# Mutating a minibinder against a CopG family protein

The target is a ribbon-helix-helix protein of the CopG family from Nitrososphaera, possibly just one domain of it.

Target sequence: MSPKLKNESVTFRISGDILLAMRQLSQEGGVSLNTLVNNVLKSYVDWESTAVKAGFGVFQREVVKEAINSLDEDTLKKIAANTADTYKDMLLLMKGSSDLDSFIYMVKERAKRAGFNLREFEEEEGKKIVLQHDMGANWSTYCKIYHEKVINSIGHPVKIETTDNSLIIWVPKAK

Starting binder: MTDEENNELLEEQARIAHRYGIQTDDPAARKVAIAFLEVFRNRASGPYRERIAAMLAEVEARM

Folding the sequences together gives this model.
């Protein structure tokens, strides 16, 4: 939807057990019930409604961390490149477009859901994105190759540097 | 989660990795399946571990 819609009110009948749990969660998280419900609905619309069809699964982070850090570098490069080759279908399914803005949006959503810290900095020459994770050097290598290949496939320049637990992504201004 | 429930989850996830590892023609993808199966095997216990180890061996045989 192009124009931003104003807030509306609607009434639902919710299971008492679910509502009790939701009230407890909102209290623990320091937010109103209304805010929590809106966040849950937004998460469903933005992610859960299409994520499985787009090929996303759920594993415990520590399982993924252990598995990926056991792989050799050639294997990492191959799986990152292969996954990057599917980016267009994933973006079209989840966002309806496969441009750079859609991809960066999805990078932010994935980081948020993984519990990683992502910060954006607007600079004179473009945008800098700093992603901090706790998955180790192989994850950083995987991510560097993946993001470089996707952004280059979109036709945009990019530079990525890594540490064992971080990426710095420079996206220069281009049209 | 009980030990039994945890082992059931590990085996369920192992079967997914196993199917992927058997069906793929890509050696790199097969190595990924092996990495996951090793983690699942190492975390499982009793008969669950033995069944996951058999899945792992089948994928390893295809390398």

All structures and binding outcomes here are computed predictions, not measurements.

## The target-facing side of helix 2

The first trial changes the binder's F to L at position 36 and V to S at position 39. F36 packs against target F59, V63, V64 and A67, and V39 against target V63, E66 and A67. The variant's affinity is estimated to be lower than that of the starting sequence, which remains the parent sequence. No reliable pose emerges. Both mutations remove nonpolar surface from the same patch, so either could be responsible.

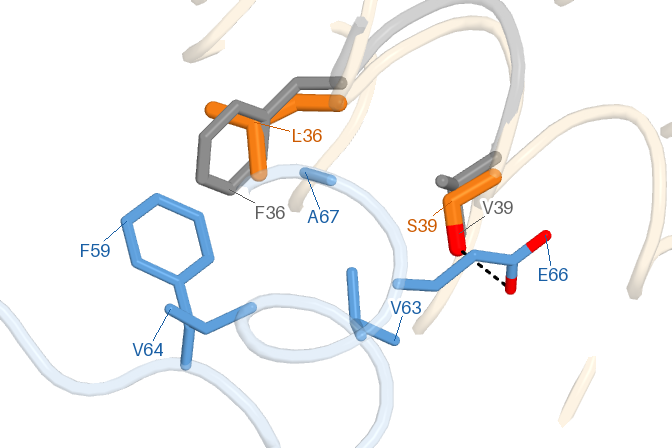
F to L at position 36 and V to S at position 39 near target F59, V63, V64, E66 and A67, with old side chains gray, new ones orange and target residues blue. Only one of the repeated predictions is pictured each time, with dashes for its possible hydrogen bonds; only those that persist from model to model count as bonds in the text.

Next come K to I at position 31 and F to K at position 40. K31 forms a salt bridge with target D72, while F40 rests on target F59 and V63. Scoring the pair suggests much poorer binding, and both are dropped. The binder cannot be placed with confidence. Removing a charge partner and putting lysine beside hydrophobic residues are both plausible costs.

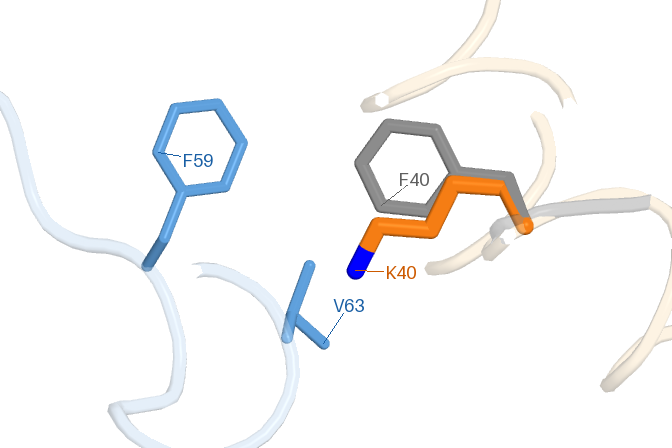
F to K at position 40, overlaid on the parent's pose beside target F59 and V63.

The next trial pairs V to I at position 32 with F to Y at position 36. V32 contacts target I79, and F36 sits in the nonpolar patch around target V63. This binder is predicted to underperform the parent sequence, and its pose is uncertain. Both mutations look conservative, but an extra methyl may crowd the interface, or the tyrosine hydroxyl may lack a partner. Neither is kept.

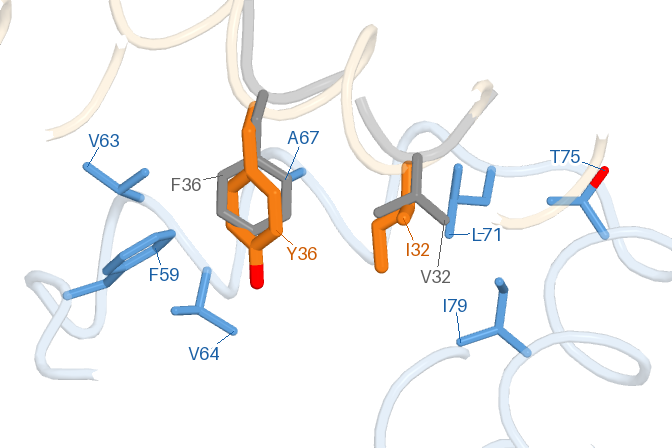
V to I at position 32 and F to Y at position 36, with target F59, V63, V64, A67 and I79.

## Helix 1 and the start of helix 2

In helix 1, Q to E at position 13 alters a residue lying against target F59. The estimated affinity is higher than that of the parent sequence, so E13 is carried forward. Glutamate keeps the same contact with F59. It adds a negative charge with little change in shape, but the contacts do not explain the gain.

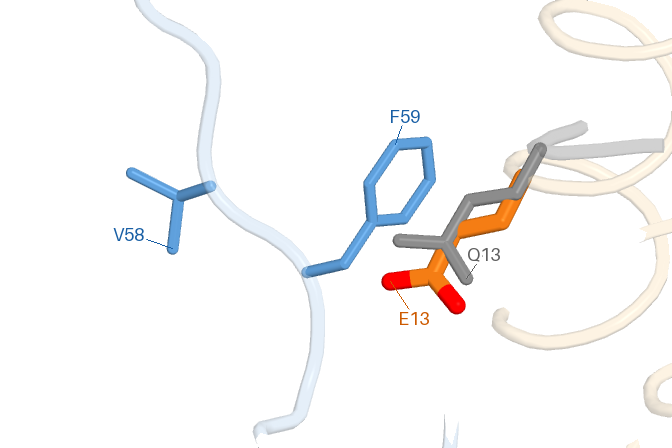
Q to E at position 13, beside target V58 and F59.

A to E at position 29 lengthens a helix 2 residue that has no consistent contact with the target. The calculation suggests better binding, and this variant becomes the parent sequence. E29 now makes a hydrogen bond to target N82. The likely benefit is reach: glutamate can meet a polar group that alanine's methyl can neither touch nor bond with.

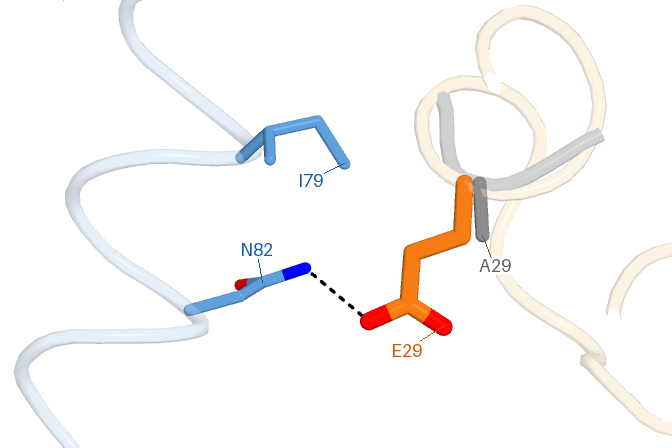
A to E at position 29, with target I79 and N82.

## Positions 43, 36, 31 and 28

R to H at position 43 replaces an arginine that packs against target V63 and forms a salt bridge with target E66. The binder is expected to underperform the parent sequence, so arginine stays. H43 only grazes E66. Histidine is shorter and mostly neutral, which probably makes it a poor partner for that carboxylate.

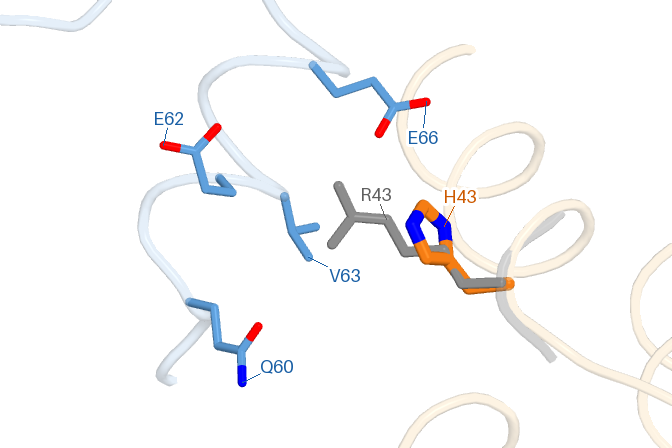
R to H at position 43, with target Q60, E62, V63 and E66.

F to M at position 36 puts a flexible side chain where the ring meets target F59, V63, V64 and A67. Affinity is estimated to be close to that of the parent sequence, which is retained. M36 reaches the same residues, although the binder's K31 loses its salt bridge to target D72. Methionine seems long and pliable enough to stand in for the ring.

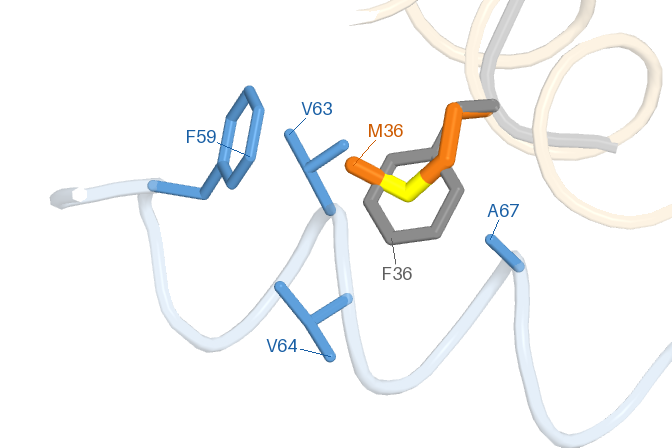
F to M at position 36, among target F59, V63, V64 and A67.

Another trial combines A to M at position 28 and K to M at position 31. A28 sits against target K78, and K31 pairs with target D72. Scoring points to far poorer binding, and both mutations are discarded. There is no dependable pose to inspect. Methionine may be too bulky at 28, and at 31 it offers length without charge, but their effects cannot be separated.

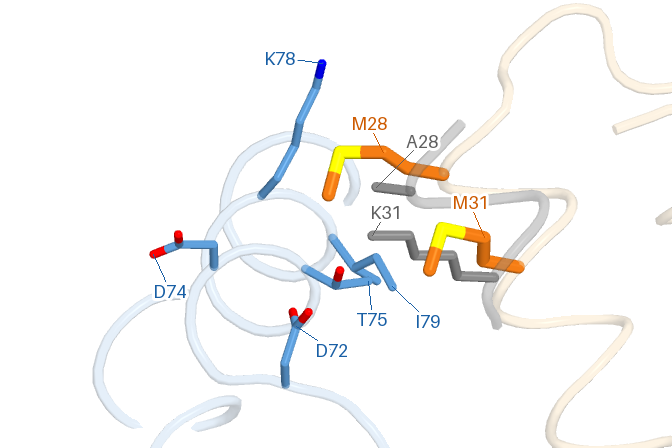
A to M at position 28 and K to M at position 31, near target D72, T75, K78 and I79.

M to R at position 1 comes with R to L at position 43. M1 makes no steady target contact, whereas R43 engages target V63 and E66. The binder is predicted to fall short of the parent sequence and is set aside. R1 also finds no lasting partner, and L43 merely brushes V63. The missing salt bridge is the likelier cause, consistent with the histidine result.

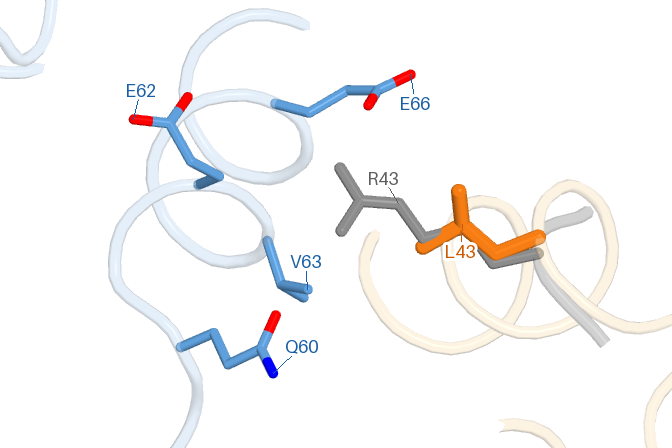
R to L at position 43, with target Q60, E62, V63 and E66.

## Around target F59 and E66

The next trial makes I to F at position 16 and T to V at position 24. I16, in helix 1, only just reaches target F59, and the loop residue T24 has no stable target contact. Estimated affinity rises above that of the parent sequence, and both mutations are kept. F16 packs against F59, while V24 still makes no steady contact. The larger ring probably closes a gap, though an indirect contribution from V24 remains possible.

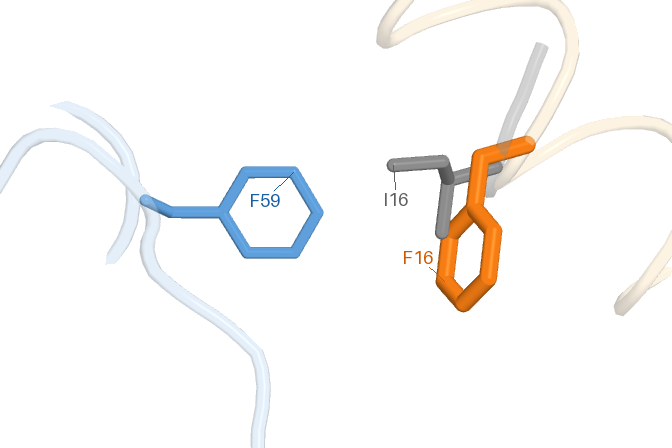
I to F at position 16, beside target F59.

R to H at position 43 is now tried on this updated parent sequence, where R43 still forms its salt bridge with target E66. Scoring suggests poorer binding, so R43 remains. This time histidine hydrogen bonds to E66, and the binder's F16 loses its packing against target F59. A hydrogen bond apparently does not replace the charge pair, and the distant loss hints that the binder shifts.

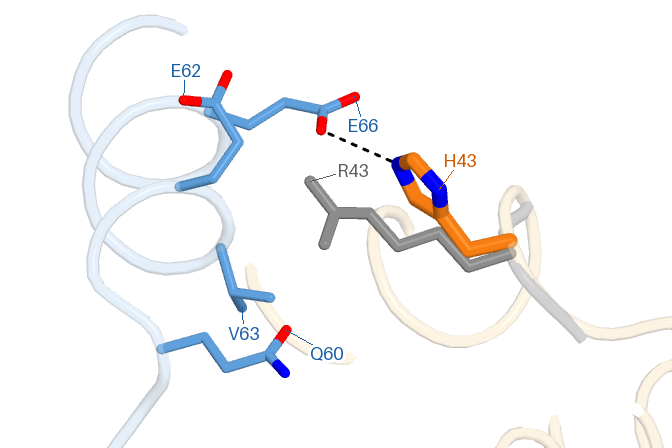
R to H at position 43 in the updated binder, with target Q60, E62, V63 and E66.

F to Y at position 16 is paired with F to S at position 40. Both phenylalanines contact target F59, and F40 also touches target V63. The binder is predicted to outperform the parent sequence and takes its place. Y16 packs against target G57 as well as F59, while S40 has only a glancing contact with V63. The binder's E13 now lies against target Q60 and hydrogen bonds to its side chain and backbone.

Removing the ring at 40 may let helix 1 settle closer, or tyrosine may simply fit the target's loop better. Neither mutation is tested alone, but a large residue at 40 is evidently dispensable in this setting.

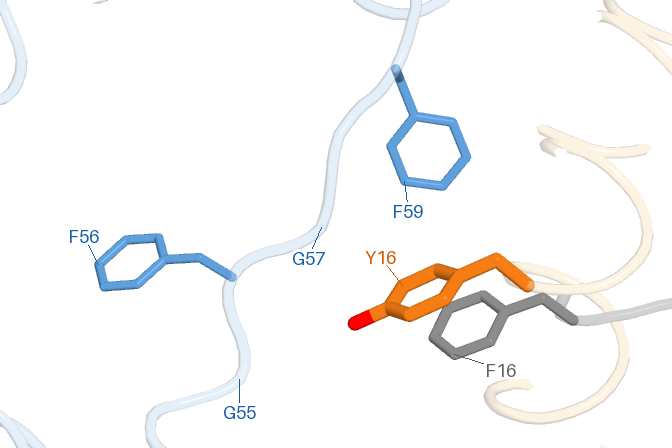
F to Y at position 16, with target G55, F56, G57 and F59.

## The middle of helix 2 and its neighbors

A to V at position 35 comes with F to Y at position 36. A35 faces target A67, and F36 covers target F59, V63, V64 and A67. Affinity is estimated to be far below that of the parent sequence, and neither mutation is adopted. The pose is unresolved. Valine may not fit where two alanines meet, and the tyrosine hydroxyl may again be unwelcome in a nonpolar site.

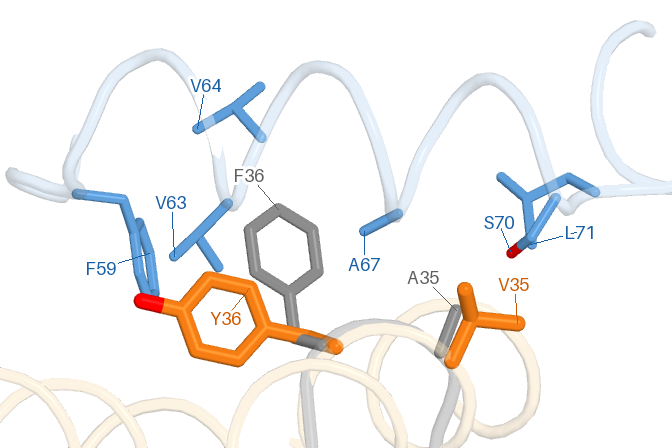
A to V at position 35 and F to Y at position 36, overlaid on the parent's pose near target F59, V63, V64, A67 and L71.

Next, L to S at position 10 accompanies A to V at position 35. L10 lightly touches target Q60 and V63, and A35 packs against target A67. The calculation suggests much poorer binding, so the parent sequence stands. Again no convincing pose appears. The shared valine is a suspect, being bulkier than alanine and less suited to a helix, though serine could also destabilize helix 1.

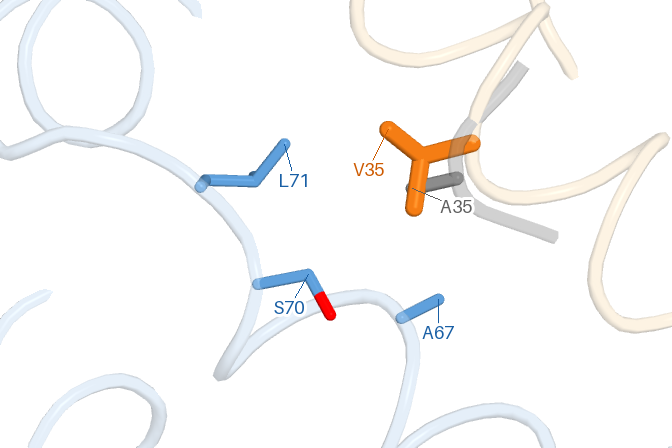
A to V at position 35, with target A67, S70 and L71.

E to N at position 29 is combined with F to V at position 36. E29 rests on target I79 and hydrogen bonds to target N82, while F36 spans the patch from target F59 to A67. The binder is expected to underperform the parent sequence and is not kept. N29 preserves the hydrogen bond but leaves I79, and V36 retains only F59. The binder's K31 gains contact with target T75. Both new side chains are shorter, so lost packing is the likely cost.

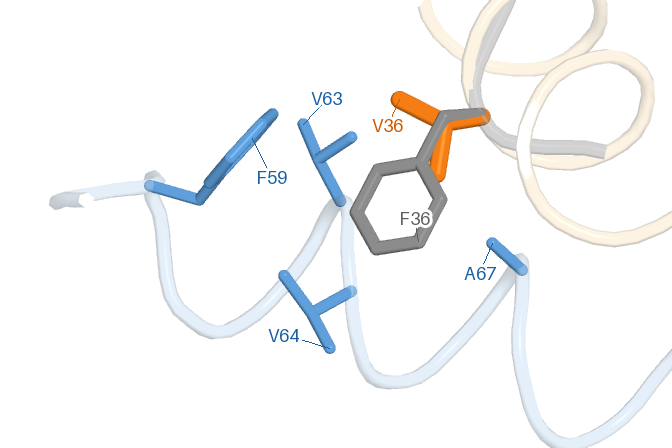
F to V at position 36, with target F59, V63, V64 and A67.

K to G at position 31 removes the side chain that pairs with target D72. The estimated affinity is much lower than that of the parent sequence, so lysine stays. G31 scarcely touches target L71, and the binder also loses the packing of E29 on target I79 and of F36 on target V63. The salt bridge may be only part of the reason, since the M36 variant loses it at no clear predicted cost. Glycine probably also loosens helix 2.

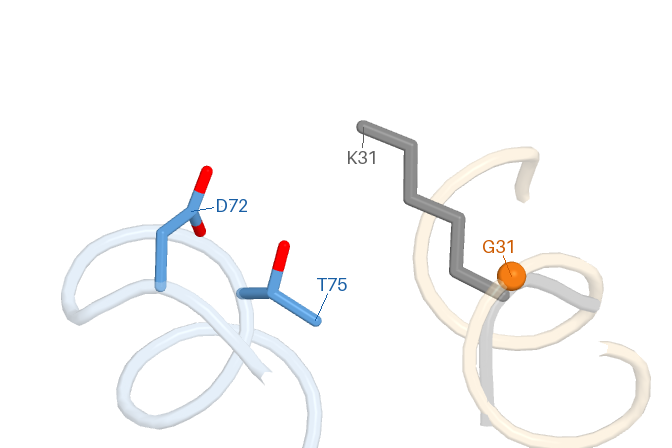
K to G at position 31, with target D72 and T75.

L to F at position 10 is tried with F to Q at position 36. L10 skims target Q60 and V63, and F36 fills the nonpolar patch around V63. Scoring suggests far poorer binding, and both mutations are rejected. No trustworthy pose is found. A polar amide probably suits that patch badly, although the added bulk at 10 may contribute.

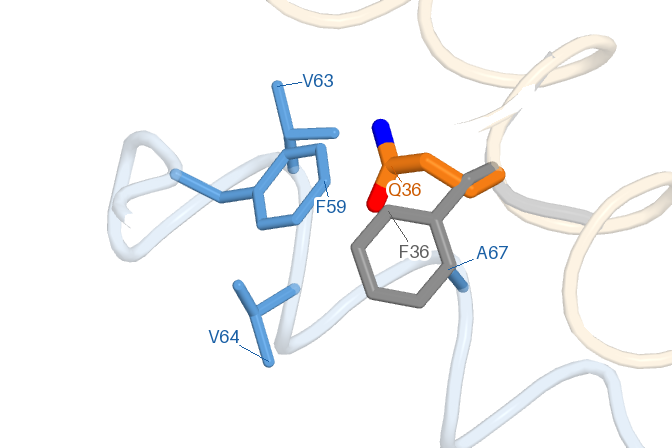
F to Q at position 36, overlaid on the parent's pose among target F59, V63, V64 and A67.

## What the target wants from a binder

The best design carries E13, Y16, V24, E29 and S40. It is predicted to bind far better than the starting sequence, with a confidently modelled interface.

Final binder: MTDEENNELLEEEARYAHRYGIQVDDPAERKVAIAFLEVSRNRASGPYRERIAAMLAEVEARM

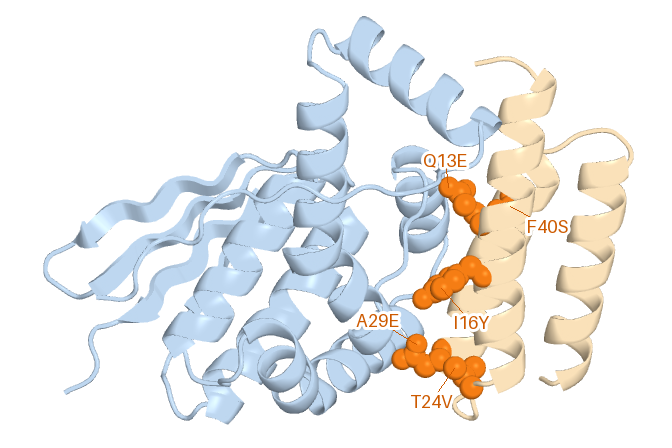
The final complex, with the target pale blue, the binder pale orange and side chains that differ from the start as orange spheres.

The predictions favor a large hydrophobic residue at binder position 36, covering target F59, V63, V64 and A67. Phenylalanine and methionine perform similarly, while variants with leucine, valine, tyrosine or glutamine all fare worse, always alongside another mutation. Nearby, they favor keeping A35 against target A67, V39 against target V63, E66 and A67, and V32 against target I79, though these too are only changed in pairs.

Around that core, the predictions favor long, charged side chains on the binder: R43 for target E66, K31 for target D72 and E29 for target N82 and I79. The binder's D26, never mutated, also meets target K78 and N82, and the small A28 sits against K78. On helix 1, the preferred arrangement is an aromatic residue at 16 against target G57 and F59, with glutamate at 13 reaching target Q60. Position 40 can be small, at least alongside Y16.

The predictions argue against shrinking position 36 or making it polar, adding bulk at 35, replacing the lysine at 31 and giving up the arginine at 43.